Reshaping a minibinder against the Etk kinase

The surface this binder covers on Etk, a cryptic autophosphorylating protein tyrosine kinase, centres on a largely hydrophobic beta strand. Loops around it present a tyrosine, leucines and acidic side chains.

The target sequence is: MGKIIALHSYKGGTGKTLLSVNLAATYVRRGKNICLLDLDFRAPSLHAVFKTNDAEYWLNDYLNGVCEIDKVLTDVAEKHGRSGRFLVGLANPATEAIREMSAKDRKWEMRALGRLLSLKTALLNNMHLDSVIFDTSPGLQYSSINAIVSADIILVVTSLDISDIQEPEG

The starting binder, 82 residues long, is: SDDDENILIEEFYDEDGDLVMYIIQNFKTGDVDVKFSDVPAPEIKVTLIIKDADGNVLRKLPATIFNLGNGEVIVAKRNVDQ

Folding the sequences together gives this model.
């Protein structure tokens, strides 16, 4: 049975998104079927990494109940002999979409959690993916917590540099 | 206090029982404090102890710390019931 892996960080600027892309790409090169989802609706980033520029449906639409997850996904793998599928789902980077997602209330976030939990069956069981990677929002927001709670494995990225380590107050 | 109710403490102990990392999270302010001593190997197995502000142990589970060698570490933990 495949696993849902959430990559998370306490602060932005930790290289989490690059790590999530590289982790997915490594599995795909080894013949695994991987889905990578951008769940940072306030600062979408995966649209800039991939050349999938005319998405009809976004992860926003899935969480709002407009469509099922298969409408969101695009296979971005370069086809080399033994490569697996590399499915990507994007957060909508348009200013109005970011504003809409930022205004969602707690009731909506609870319904969104239900739709995130449903991805385990839809992606791992029905679409036969080997793993799903959530590239989460940094910090302790409701959207980050929802993604973390729905995952099987949590990978937390943290930096060793001074800017990420607070000195004890004297 | 009310501030103490929003504090979660994560302590990471190596196999010798030495504290190698801790993380303090304040869910009210969003502040996070991360401290660690040294991760001398690419990978170490640790015991993660999760506490409230009063020091009550809320959860105890295995975790792994990966040193990426580029100034970053990954803490890998399972999100399972016990």

All structures and outcomes here come from a computational prediction, and none has been measured.

At the start, the binder's sixth strand pairs with the target backbone from Ile154 to Leu160. Binder residues Glu10, Ile23, Gln25 and Val32, from the first three strands, gather around target Tyr10. Each step mutates the best binder so far, called the template, and is compared with it. The template changes only when a variant is predicted to bind better.

Step 1. Asn79→Arg alters the loop after the sixth strand, where asparagine hydrogen-bonds to the backbone of target Ile148, Val149, Ala151 and Asp152. The variant is predicted to bind worse. It cannot be placed reliably on Etk, perhaps because arginine is too long to reproduce those close-range bonds.

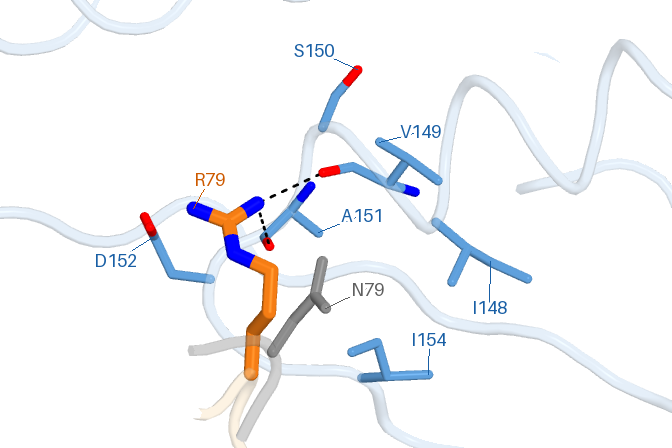
Asn79→Arg, with the old side chain gray, the new one orange, and target residues including Ile148, Val149 and Asp152 blue. Each close-up shows one of several predicted models, with close polar atoms joined by dashes; some don't hold up in repeat predictions, and the text doesn't count them.

Step 2. Glu72→Ser shortens a sixth-strand residue that grazes target Thr14, Gly15 and Val157 through Leu160. The mutation is predicted to be tolerated, with no gain. The binder shifts and its Val73 loses contact with target Leu160, while serine stays peripheral. The glutamate's charge appears dispensable.

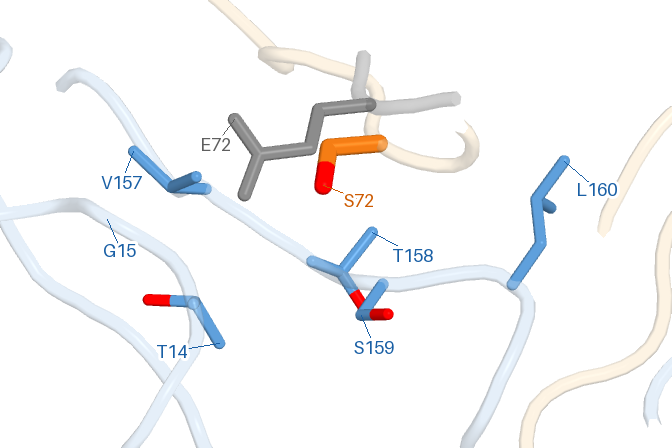
Glu72→Ser beside target Thr14, Gly15 and Val157 through Leu160.

Step 3. Phe36→Glu puts an acid in place of a third-strand ring resting on target Leu160. Predicted binding is essentially unchanged. Glutamate still leans on that leucine, so its methylene groups may supply enough of the contact.

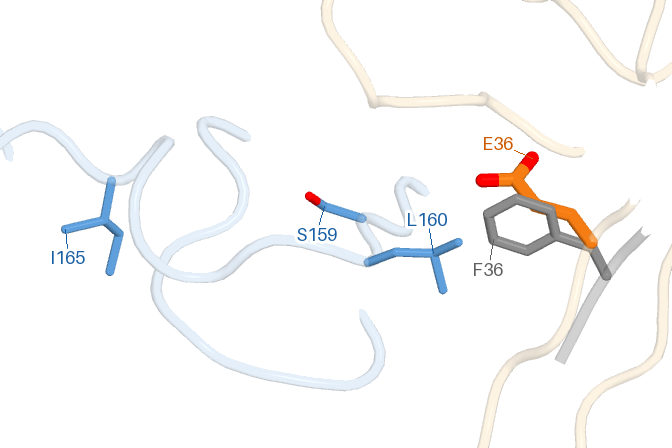
Phe36→Glu with target Ser159, Leu160 and Ile165.

Step 4. Glu72→Leu + Val75→Ile changes both the glutamate near target Thr14 and a sixth-strand valine whose backbone bonds to target Val156. The pair is predicted to be severely damaging. No dependable binding arrangement emerges, and this step alone cannot assign the blame.

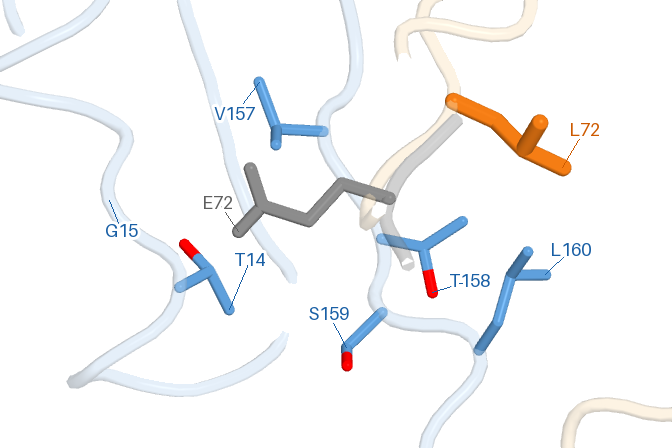
Glu72→Leu, laid onto the earlier design's pose, near target Thr14, Gly15 and Thr158.

Step 5. Val75→Ile, by itself, adds a carbon opposite target Val156. This variant is predicted to bind better and becomes the template. The backbone bond survives, and a shift in position brings binder Lys77 against Val156, suggesting a closer fit between the strands. The loss in step 4 therefore points to Leu72, alone or in combination.

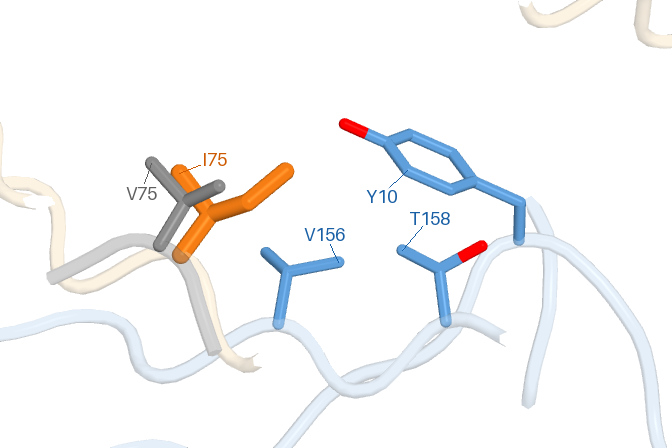
Val75→Ile among target Tyr10, Val156 and Thr158.

Step 6. Ile23→Tyr enlarges a second-strand side chain that lies against target Tyr10. The result is a poorer predicted binder. Tyrosine keeps that contact and hydrogen-bonds to target Thr158, but binder Lys77 leaves target Val156. The ring's bulk may cost more than its new bond returns.

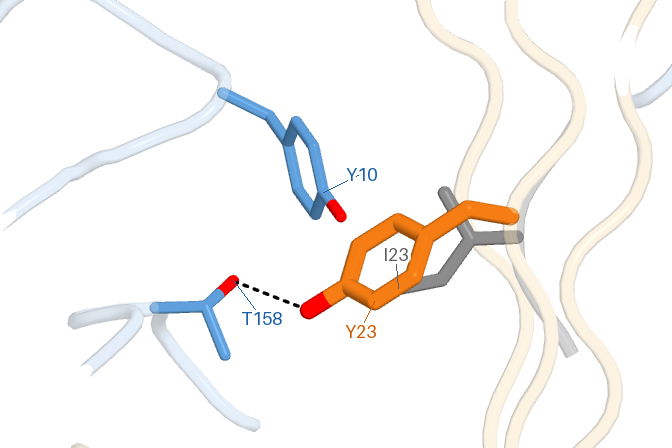
Ile23→Tyr with target Tyr10 and Thr158.

Step 7. Arg78→Trp replaces a sixth-strand residue that only brushes target Asp152. It is predicted to diminish binding. Tryptophan settles against target Ile153, and binder Ile75 against target Val156, so the contacts do not explain the loss.

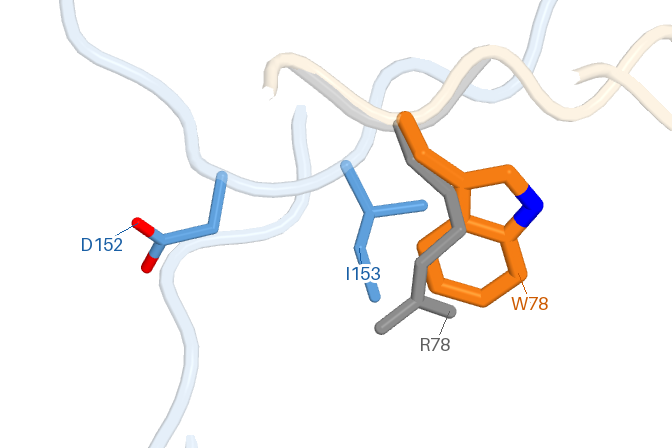
Arg78→Trp beside target Asp152 and Ile153.

Step 8. Arg78→Leu puts a smaller hydrophobic group at the same site near target Asp152. This variant is predicted to bind more weakly than the template. Leucine also reaches target Ile153, which suggests that a charged or polar side chain matters more here than extra packing.

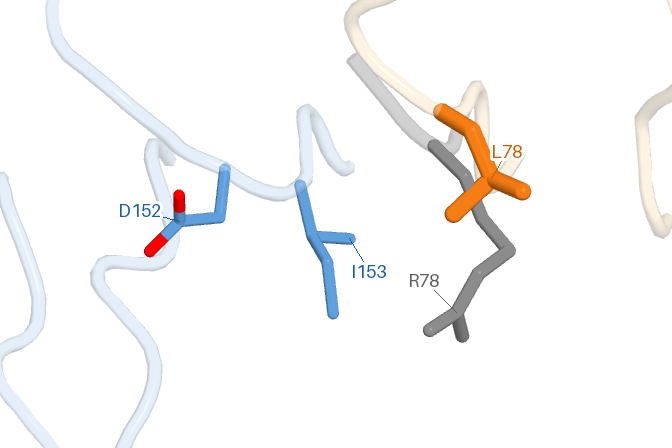
Arg78→Leu beside target Asp152 and Ile153.

Step 9. Ile75→Val + Lys77→Leu restores the valine opposite target Val156 and replaces a sixth-strand lysine that touches Val156 and pairs with the backbone of target Ile154. Predicted binding is far worse, and the binder's placement becomes uncertain. Since only Leu77 separates this variant from the starting design, it is the likely cause of that uncertainty. Lysine can pack with its stem while keeping a charged tip in water, which leucine cannot do.

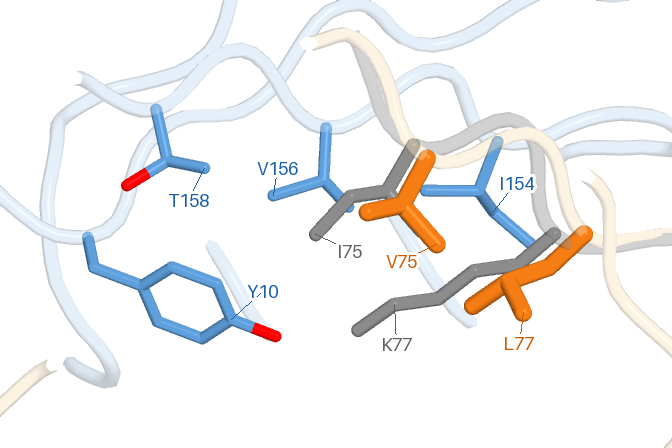
Ile75→Val + Lys77→Leu with target Tyr10, Ile154, Val156 and Thr158.

Step 10. Asp38→Tyr changes a loop residue in glancing contact with target Gln166. The mutation is predicted to be advantageous and joins the template. Tyrosine merely skims target Ile165, and binder Lys77 slips off target Val156, leaving the gain unexplained by contacts. Removing a negative charge near an acidic stretch of Etk may help.

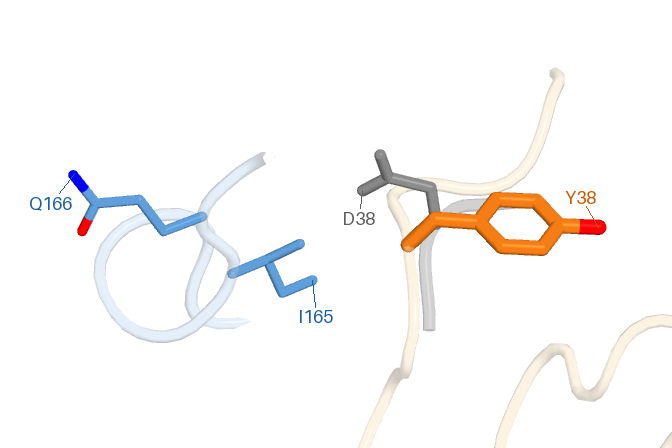
Asp38→Tyr near target Ile165 and Gln166.

Step 11. Val34→Thr swaps a methyl for a hydroxyl on the third strand, at the fringe of target Tyr10 and Thr158. It is predicted to be damaging. Threonine sits loosely by target Thr158 and Asp164, possibly paying to shed water without gaining a hydrogen bond across the interface.

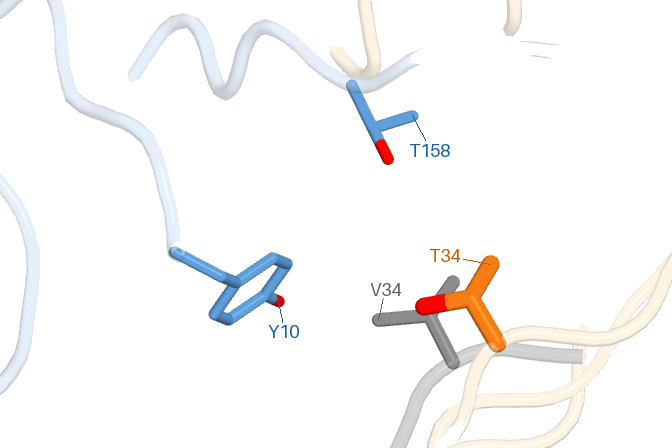
Val34→Thr with target Tyr10 and Thr158.

Step 12. Ile23→Ala + Ile74→Val trims one side chain touching target Tyr10 and another, on the sixth strand, touching target Leu19 and Leu155. Together they are predicted to boost binding, and both enter the template. Ala23 still meets Tyr10, while Val74 keeps Leu155 but loses Leu19. Binder Val34 now rests on target Tyr10, and binder Ile75 on target Val156. Less bulk may let the surfaces settle together, though neither mutation can be credited separately.

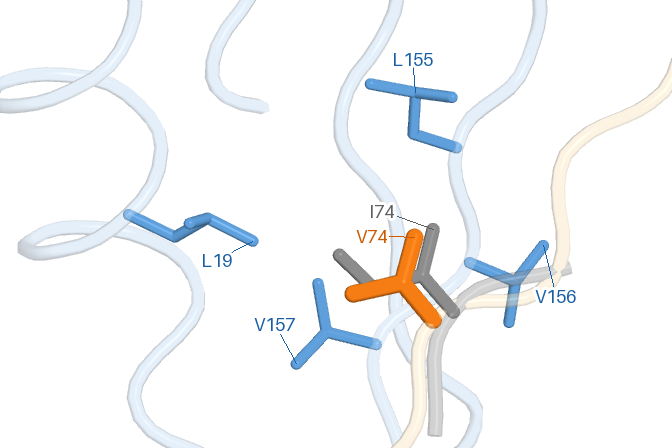
Ile74→Val with target Leu19, Leu155, Val156 and Val157.

Step 13. Gln25→Phe places a ring on the second strand, where glutamine contacts target Tyr10 and Leu140. The variant is predicted to bind worse. Both contacts persist and others appear, but binder Val73 and Ile75 lose their packing against target Leu160 and Val156, respectively. The rigid ring may disturb the fit along the paired strands.

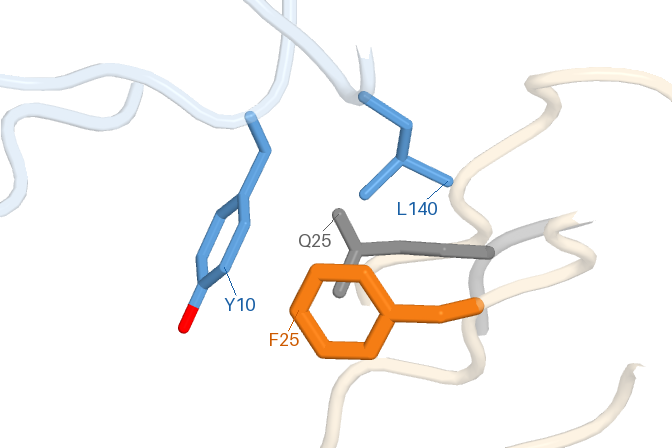
Gln25→Phe with target Tyr10 and Leu140.

Step 14. Val39→Ile extends a loop residue lying against target Ile162. Predicted binding stays about level. Isoleucine additionally reaches target Ile165, a contact that apparently adds little.

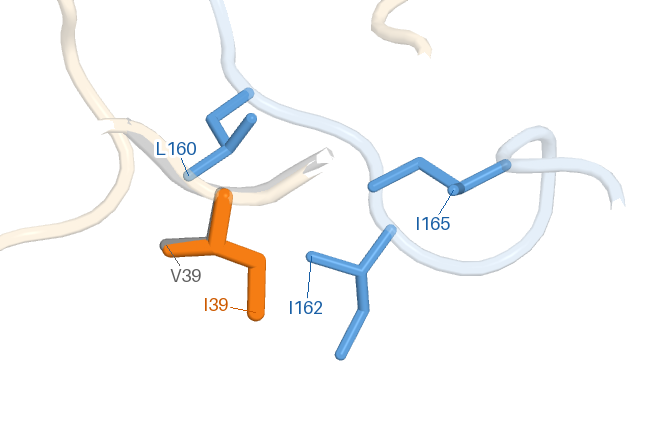
Val39→Ile near target Leu160, Ile162 and Ile165.

Step 15. Arg78→Lys exchanges one positive side chain for another at a site now close to the like charge of target Lys3. It is predicted to be tolerated, without improving on the template. Lysine avoids Lys3 and lightly touches target Asp152. Alongside steps 7 and 8, this fits a preference for a flexible, charged residue.

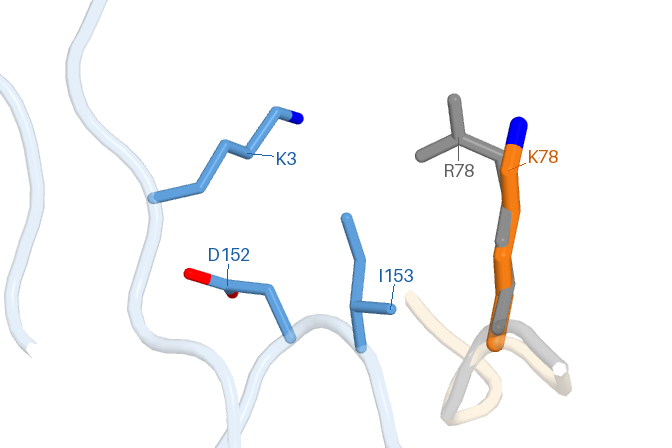
Arg78→Lys with target Lys3, Asp152 and Ile153.

Step 16. Gln25→Ile + Gly71→Tyr changes the glutamine against target Tyr10 and Leu140, plus a loop glycine bonded to the backbone of target Leu160. This is a much poorer predicted binder. Those contacts remain and tyrosine adds packing on target Leu160 and Ile162, but binder Ile75 and Lys77 lose side-chain contacts with the target strand. The loop may need glycine's flexibility, or position 25 its glutamine.

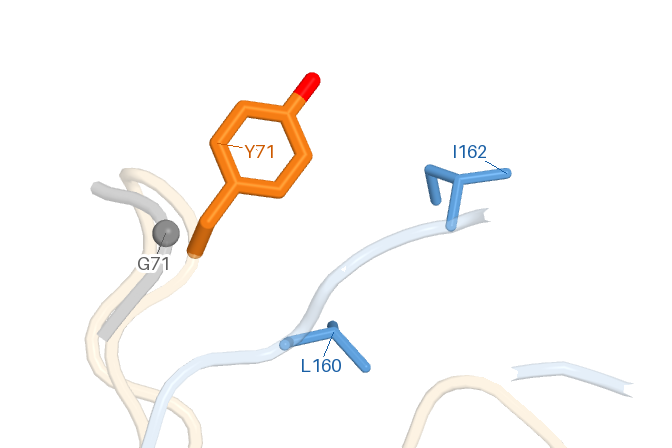
Gly71→Tyr beside target Leu160 and Ile162.

Step 17. Val73→Gln replaces a sixth-strand valine that pairs with target Thr158 and nestles against both it and Leu160. The variant is predicted to bind far more weakly. Glutamine preserves the pairing and even hydrogen-bonds to the Leu160 backbone. That probably cannot compensate for losing a compact, hydrophobic residue whose branched shape favors a strand.

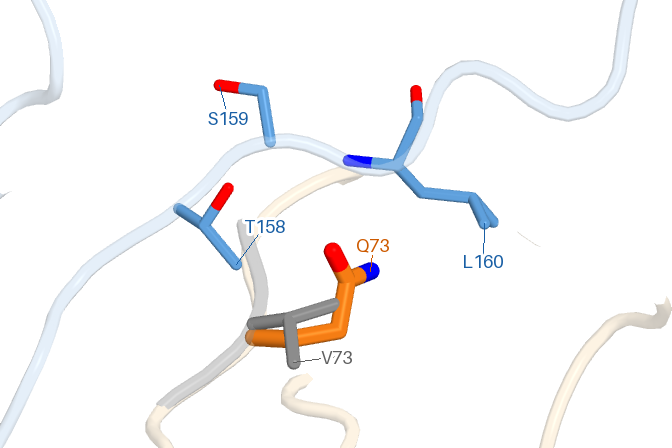
Val73→Gln with target Thr158, Ser159 and Leu160.

Step 18. Ala23→Ile + Val32→Leu enlarges side chains that contact target Tyr10, with the third-strand valine also touching target Lys11. The pair is predicted to diminish binding sharply. Both still meet Tyr10, but Leu32 misses Lys11, and binder Val34, Phe36 and Ile75 each lose packing, despite new bonds to target Asp164 and Gln166. Crowding around Tyr10 is plausible, though either mutation could be responsible.

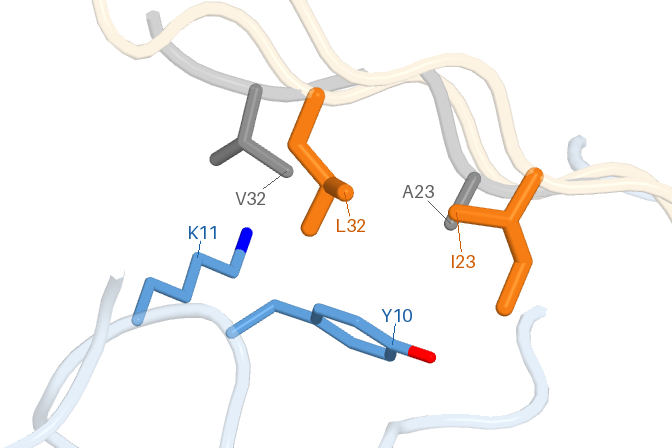
Ala23→Ile + Val32→Leu with target Tyr10 and Lys11.

The best design is the template from step 12, carrying Ile23→Ala + Asp38→Tyr + Ile74→Val + Val75→Ile. It is predicted to bind far better than the start, with a confidently modelled interface.

Its sequence is: SDDDENILIEEFYDEDGDLVMYAIQNFKTGDVDVKFSYVPAPEIKVTLIIKDADGNVLRKLPATIFNLGNGEVVIAKRNVDQ

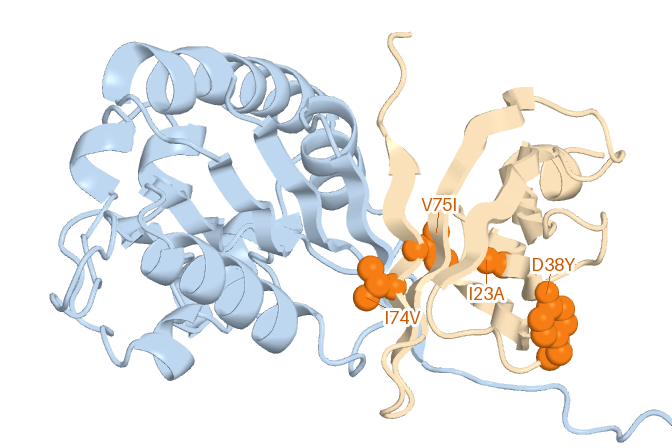
The final complex, with the target pale blue, the binder pale orange and side chains that differ from the start as orange spheres.

Against Etk, the predictions favor a binder that extends the target's sheet, with backbone bonds from binder positions 71, 73, 75 and 77 to target Leu160, Thr158, Val156 and Ile154. Branched hydrophobic residues suit the middle of this run, particularly binder Val73 and Ile75. At its end, the preferred binder residues are Lys77, arginine or lysine at 78, and Asn79 to bond with the target backbone.

Around target Tyr10, they favor compact nonpolar residues at binder positions 23, 32 and 34, with Gln25 alongside and Glu10 supplying a hydrogen bond. By the target's acidic loop, binder Lys35 forms a salt bridge with target Asp161, position 36 adds backbone bonds, and tyrosine is preferred to aspartate at 38.

The changes to avoid in the binder are aromatic rings at 23 or 25, polar groups at 34 or 73, hydrophobic replacements at 78, arginine at 79, and probably leucine at 72 or 77. On this surface, added contacts often fail to improve predicted binding, especially when they come at the expense of packing along the paired strands.